# Mutating a minibinder against QacR

The target was the HTH-type transcriptional regulator QacR from Posidoniimonas.

Target sequence: MGIGTRDRIVAAGRELFAKHGFGQVGLDQIVQQARLTKTTFYNHFESKEQLIREVLDLQEHQMREAVSAAVEQQAAGDPRRKLVAMFRVLPEILDGGCFGCNLLISAAADYPNELDPIHQAVSRNKQAMSKLVQGWAEEAGAADAAALAGMLVQIYYGSVLDQMLSNDREQSFANAFRAAELCVGSAFA

Starting binder: SERLYRYYAAQLYLYLLKNPPDAKKIKKIIFGRGYNVDEDKIQKVIDEYGDDDEKLAEELVELMKQ

The predicted pose of the binder on its target:
């Protein structure tokens, strides 16, 4: 027995939340997808909301790891190139995944109260992405690494949102890449 | 981390329950997680473990660790 029941619940939840949204997914669907029972679900989780938080944390951690790995391959050790490369790799990463690239934004919209633990998971994971990008900006020698990272992270999440609004993934990411090039070019001019 | 690898194994397992194994598609899934694994290595694992979705998922993750 190699695939743990807890891990199957998390993977099933992520897939269903990404496909249907948080409100449309019930525990019956989650346990059916994971080939488990409600009793087994409650052995691991107190609620659907607890599962949502863990899905957000794992999905976003996975996203940061995937972006970082692809950026390292493209930048060839040049920290300045990392800042632009993150926007070049996004289409490939999203194309190859069962990731809900929209889960963080969707959770922010569905759980807008900043005291809600799910909203706090959104904020925590956004900050983790900001710290990753700021680290690259610091390696590149940016005069104001935090400000540059803030702008680039806004472009990143803006591209995901634009894709959701326009249904034109290719153009949304092409625009984000061009914006990032201008932003980085200005920061090092 | 070991937590992420268990998560990846579960994701692959659930995918295999609904989809026949296809080395090109699995390579794309693995690449989306930041791992570049040769398609021929993926095909070998499919050929050996393709009758057992759970074992196949575990062995695909072992390829990602290499």
């Amino acid at each position: 027995m190699g695939i743990g029941t807890r891990d199957r619940i998390v993977a099933a939840g992520r897939e269903l939340f990404a496909k249907h949204g948080f409100g449309q997914v019930g525990l019956d669907q989650i346990v059916q997808q994971a080939r488990l029972t409600k009793t087994t679900f409650y052995n691991h989780f107190e609620s659907k909301e607890q599962l949502i938080r863990e899905v957000l944390d794992l999905q976003e951690h996975q996203m940061r790891e995937a972006v970082s790995a692809a950026v390292e391959q493209q930048a060839a050790g040049d920290p300045r190139r990392k800042l632009v490369a993150m926007f070049r790799v996004l289409p490939e990463i999203l194309d190859g995944g069962c990731f809900g690239c929209n889960l963080l934004i969707s959770a922010a919209a569905d759980y807008p109260n900043e005291l809600d633990p799910i909203h706090q998971a959104v904020s925590r994971n956004k900050q983790a992405m900001s710290k990753l990008v700021q680290g690259w900006a610091e390696e590149a020698g940016a005069a104001d690494a935090a400000a540059l990272a803030g702008m680039l992270v806004q472009i990143y999440y803006g591209s995901v949102l634009d894709q959701m609004l326009s249904n034109d993934r290719e153009q949304s990411f092409a625009n984000a890449f061009r914006a990032a090039e201008l932003c980085v070019g200005s920061a090092f001019a | 981390s070991e937590r992420l690898y268990r998560y990846y194994a579960a994701q692959l397992y659930l995918y295999l329950l609904k989809n026949p194994p296809d080395a090109k598609k699995i390579k794309k899934i693995i690449f989306g997680r930041g791992y570049n694994v040769d398609e021929d290595k993926i095909q070998k694992v499919i050929d050996e473990y393709g009758d057992d979705d759970e074992k196949l998922a575990e062995e695909l993750v072992e390829l990602m660790k290499q």

All structures and outcomes here came from computational prediction, and none was measured in an assay.

## 1. Position 6, valine

The first mutant changed R to V at position 6 of the binder, where arginine formed a salt bridge with target D7. According to the structural model, this decreased binding. Valine still packed against D7, but presumably suited that acidic neighbor less well than a positive side chain. The starting design remained the current lead.

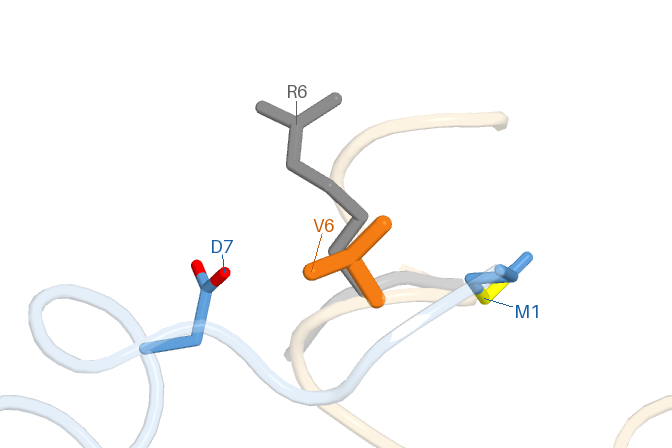
R to V at position 6, with the old side chain gray, the new one orange, and target M1 and D7 blue. In every panel, a dashed line is a polar contact in that particular model; the discussion ignores those that don't recur across predictions.

## 2. Position 6, lysine

R to K at position 6 altered the same partner of target D7. This form was predicted to perform on a par with the current lead, and was not kept. Lysine only grazed D7. Taken with valine, this suggested that a long, positive side chain nearby mattered more than the salt bridge itself.

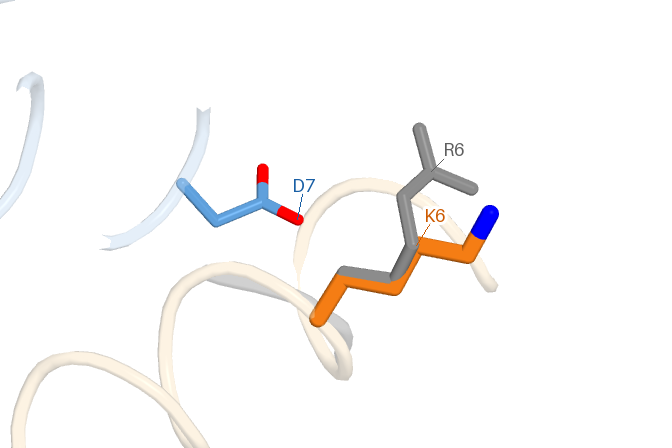
R to K at position 6, beside target D7.

## 3. Positions 3, 4, 32 and 33

This mutant combined R to K at position 3, L to F at 4, G to R at 32 and R to Y at 33. Binder R3 formed salt bridges with target D7 and E54, while L4 lay against target H61, Q62 and E65. Binder G32 skimmed target A66, I93 and G96, and R33 met Q62.

The model indicated that affinity would probably decrease, and the set was dropped. K3 had no lasting contact, whereas F4 touched target L58 and H61, R32 touched G96, and Y33 retained Q62. The lost salt bridges were a plausible cause, but no mutation was isolated.

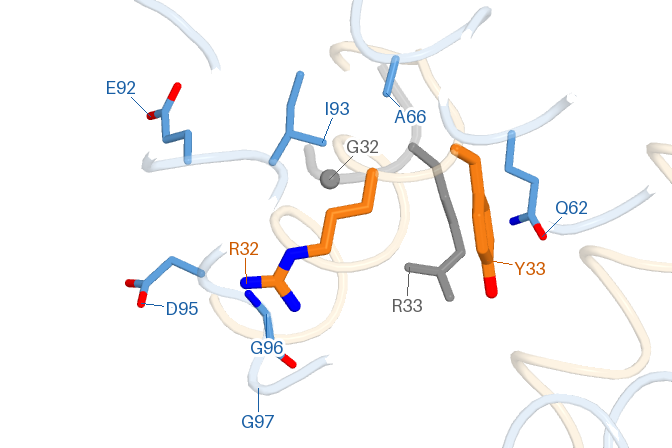
G to R at position 32 and R to Y at 33, with target residues including Q62, I93 and G96.

## 4. Positions 7, 13, 17 and 34

Next came Y to R at position 7, Y to W at 13, L to F at 17 and G to N at 34. On the target, the old Y7 covered V10, A11 and L58, Y13 met I3 and R8, L17 met R35, and the loop residue G34 brushed A66 and A69.

Predicted binding was far weaker, so the current lead stood. The model could not place the binder reliably, leaving no contacts to explain the loss. A charge on Y7's nonpolar patch was one possible contributor.

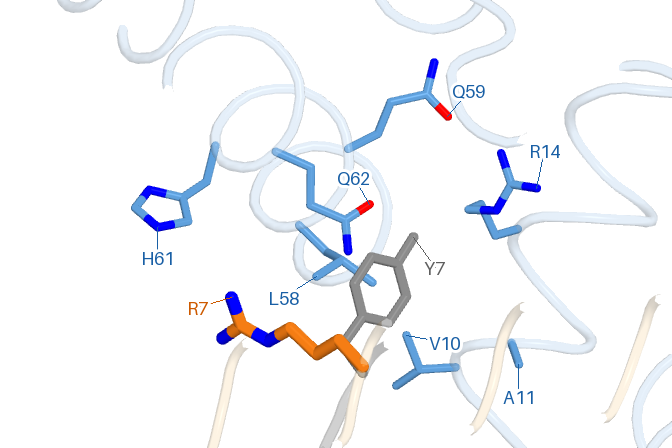
Y to R at position 7, with target residues including V10, A11, R14 and L58.

## 5. Position 54

E to Q at position 54 altered a residue of binder helix 4 that rested on target G2 and I3 and hydrogen-bonded to the I3 backbone. The computation gave weaker binding, and glutamate stayed. Glutamine kept only the packing on I3, perhaps because a neutral amide accepts a backbone hydrogen bond less strongly than a carboxylate.

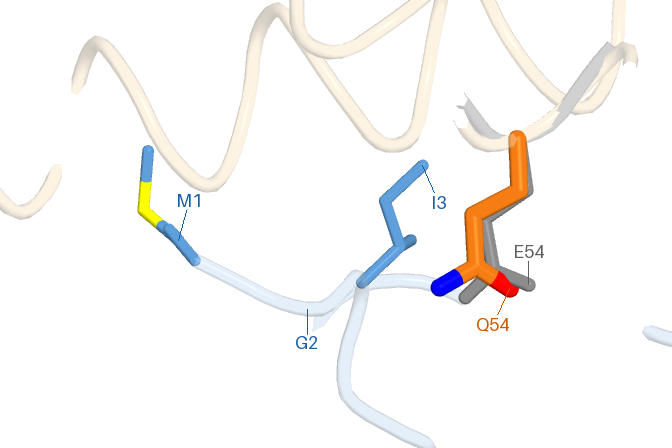
E to Q at position 54, beside target M1, G2 and I3.

## 6. Positions 4, 9, 10 and 29

The mutations were L to R at position 4, A to Q at both 9 and 10, and I to R at 29. Binder L4 contacted target H61, Q62 and E65, and A10 sat against target D7. Binder A9 and I29 just reached target I3 and G96, respectively.

In the structural model, the set greatly decreased binding, and it was discarded. No dependable bound arrangement emerged. Crowding at position 10 was conceivable, but could not be separated from the other changes.

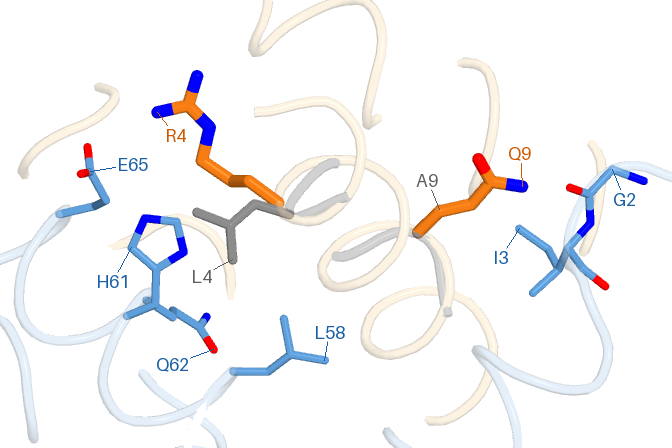
L to R at position 4 and A to Q at 9, overlaid on the earlier design's pose, with target G2, I3, L58, H61, Q62 and E65.

## 7. Positions 7, 30, 32 and 47

This mutant carried Y to F at position 7, I to M at 30, G to A at 32 and D to E at 47. Binder Y7 covered target V10, A11 and L58, and G32 skimmed target A66, I93 and G96. I30 and D47 had no steady partners.

Its modelled performance matched that of the current lead, which was retained. F7 kept the old packing and added target R14, A32 settled against target I93 and G96, and M30 and E47 stayed unengaged. The tyrosine hydroxyl appeared dispensable in this combination.

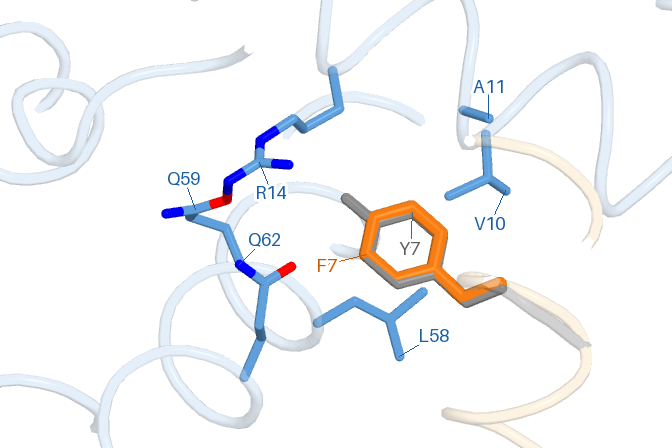
Y to F at position 7, among target V10, A11, R14, L58, Q59 and Q62.

## 8. Position 29

I to M at position 29 replaced a residue of binder helix 2 that lightly touched target G96. Affinity was expected to increase, and this mutant became the current lead. Methionine touched G96 just as lightly, while binder R6 gained packing on target D7. The local contacts did not explain the gain.

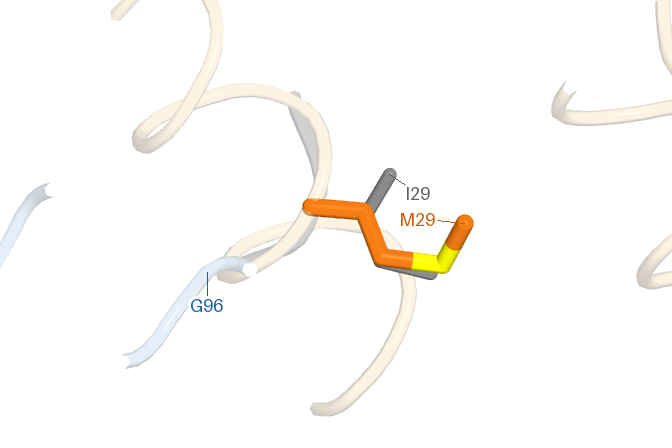
I to M at position 29, near target G96.

## 9. Position 3

R to M at position 3 replaced an arginine that now formed a salt bridge with target E54 and leaned on target L58. Computed binding was weaker, so R3 stayed. Methionine preserved the L58 contact but could not pair with E54. Binder R6 also lost its packing on target D7, and binder E58 its hydrogen bond to target G2. Nonpolar packing alone seemed insufficient at position 3.

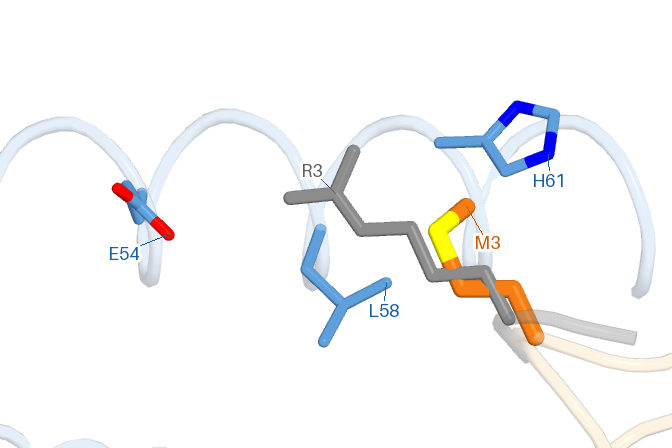
R to M at position 3, with target E54, L58 and H61.

## 10. Position 8

Y to H at position 8 exchanged a ring on binder helix 1 that packed against target Q62. The calculation returned tighter binding, and H8 joined M29 in the current lead. Histidine kept the packing and added a hydrogen bond to Q62. Binder Y7 gained packing on target Q59 and Q62, and Q11 bonded to Q59, although L4 lost target H61. The smaller, polar ring probably fitted this glutamine-lined surface better.

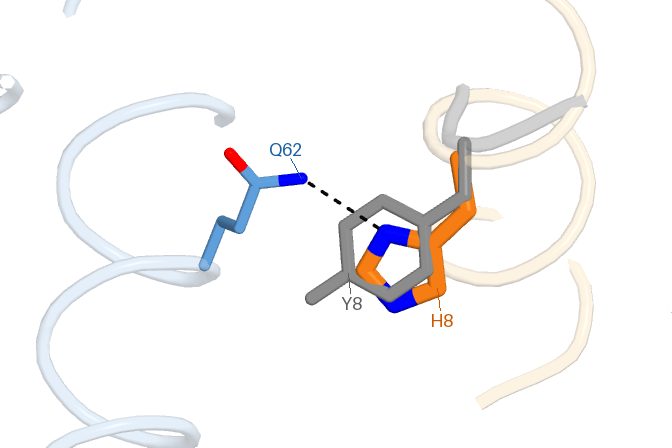
Y to H at position 8, beside target Q62.

## 11. Positions 28, 36, 57 and 58

This mutant joined K to L at position 28, N to H at 36, A to M at 57 and E to M at 58. Binder K28 formed a salt bridge with target D95, and N36 and A57 grazed target Q73 and I3, respectively. Binder E58 packed on target G2 and I3 and hydrogen-bonded to the G2 backbone.

According to the model, binding decreased sharply, and the set was rejected. L28 lay against target D95 and G96, M57 against I3, and M58 against M1 and G2, while H36 had no steady partner. Binder E54 lost its hold on I3. Trading polar bonds for nonpolar packing likely hurt, though each mutation's share was unknown.

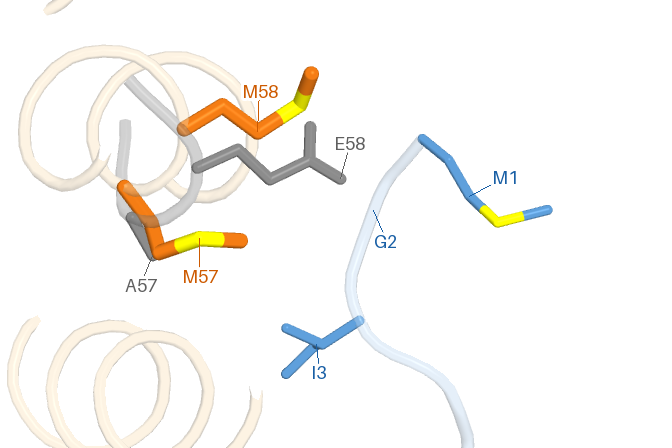
E to M at position 58 and A to M at 57, with target M1, G2 and I3.

## 12. Positions 7, 30, 32 and 33

Y to F at position 7, I to M at 30 and G to A at 32 returned, now with R to Y at 33. Binder Y7 contacted target V10, A11, L58, Q59 and Q62, hydrogen-bonding to Q59. I30 had no steady contact and G32 only glancing ones, while R33 met target Q62 and bonded to the G96 backbone.

This form was predicted to outperform the current lead and replaced it. F7 exchanged target A11 for R14 and lost the hydrogen bond, A32 packed on G96, Y33 kept Q62, and M30 remained unengaged. Binder Q11 switched a hydrogen bond from target Q59 to R14. Removing R33's charge may have helped, but mutant 7 also differed in carrying E47 and lacking M29 and H8, so Y33 could not take sole credit.

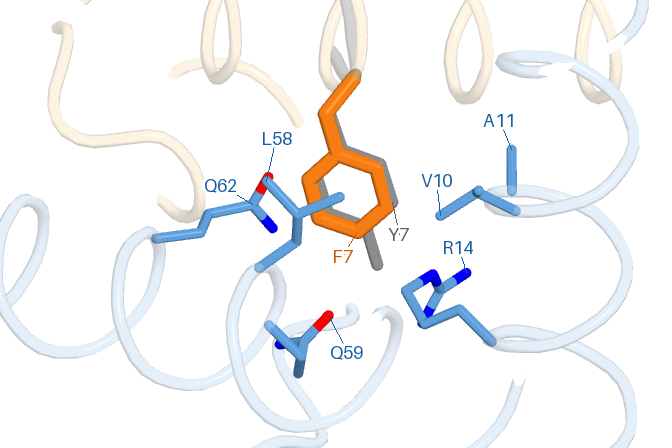
Y to F at position 7, with target V10, A11, R14, L58, Q59 and Q62.

## 13. Position 10

A to F at position 10 enlarged a residue of binder helix 1 resting on target D7. Affinity was expected to fall steeply, and alanine stayed. The model found no trustworthy placement for the binder, probably because the ring could not fit where a methyl group had sat.

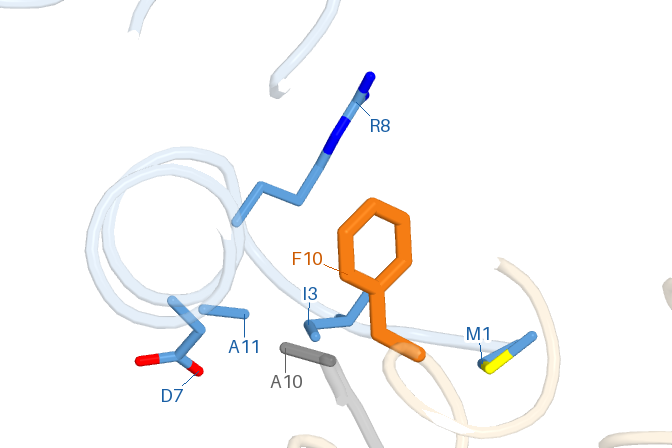
A to F at position 10, with target M1, I3, D7, R8 and A11.

## 14. Position 18

K to T at position 18 replaced the binder's salt-bridge partner for target E15. Predicted binding was about the same, and the current lead was unchanged. Threonine merely brushed target R35, and binder R3 lost packing on target E54. The bridge to E15 apparently contributed little, as is common when water competes for charged groups.

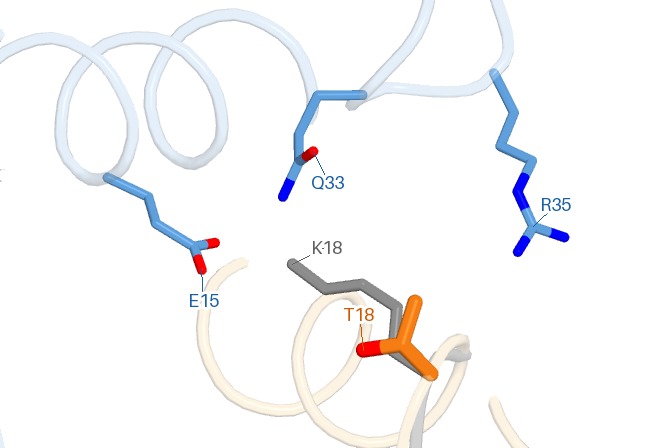
K to T at position 18, with target E15, Q33 and R35.

## 15. Position 57

A to L at position 57 enlarged a residue of binder helix 4 that scarcely reached target I3. The computed result was weaker binding, so A57 stayed. Leucine packed on I3, but binder E54 lost its packing on target G2 and I3 and its backbone hydrogen bond, apparently outweighing gains elsewhere. As with methionine in mutant 11, bulk here may have displaced E54.

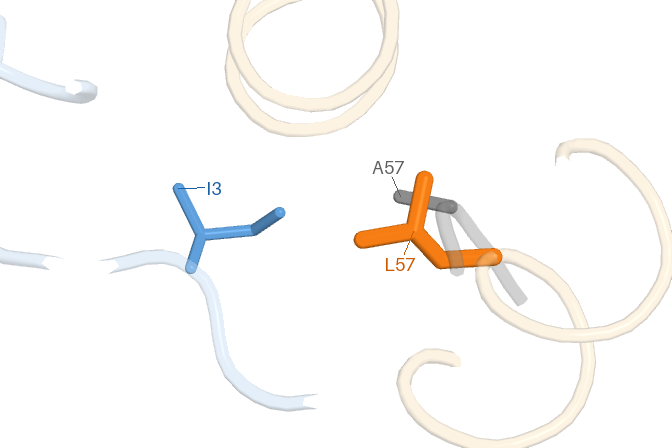
A to L at position 57, beside target I3.

## The resulting design

Mutant 12 was the best overall, with far better predicted binding than the start. It carried F7, H8, M29, M30, A32 and Y33.

Final binder: SERLYRFHAAQLYLYLLKNPPDAKKIKKMMFAYGYNVDEDKIQKVIDEYGDDDEKLAEELVELMKQ

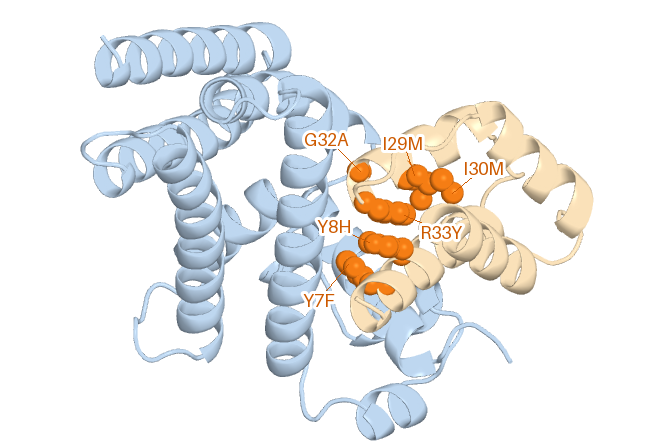
The final complex, with the target pale blue, the binder pale orange, and side chains that differ from the start as orange spheres.

The predictions favored an interface carried mainly by binder helix 1. They preferred arginine at 3 for target E54, a positive residue at 6 and a small one at 10 beside target D7, and histidine at 8 for target Q62. Every lead also had an aromatic ring at 7 over target V10 and L58. On helix 2, they favored methionine at 29, while M30, A32 and Y33 were supported only as a group with F7. On helix 4, they favored glutamate at 54, and possibly 58, to bond with the target's N-terminal backbone.

The changes to avoid, by these predictions, were bulk at binder positions 10 and 57 and loss of charge at 3, 6 or 54. Extra packing was a poor bargain when it cost the hydrogen bond to the backbone of target I3.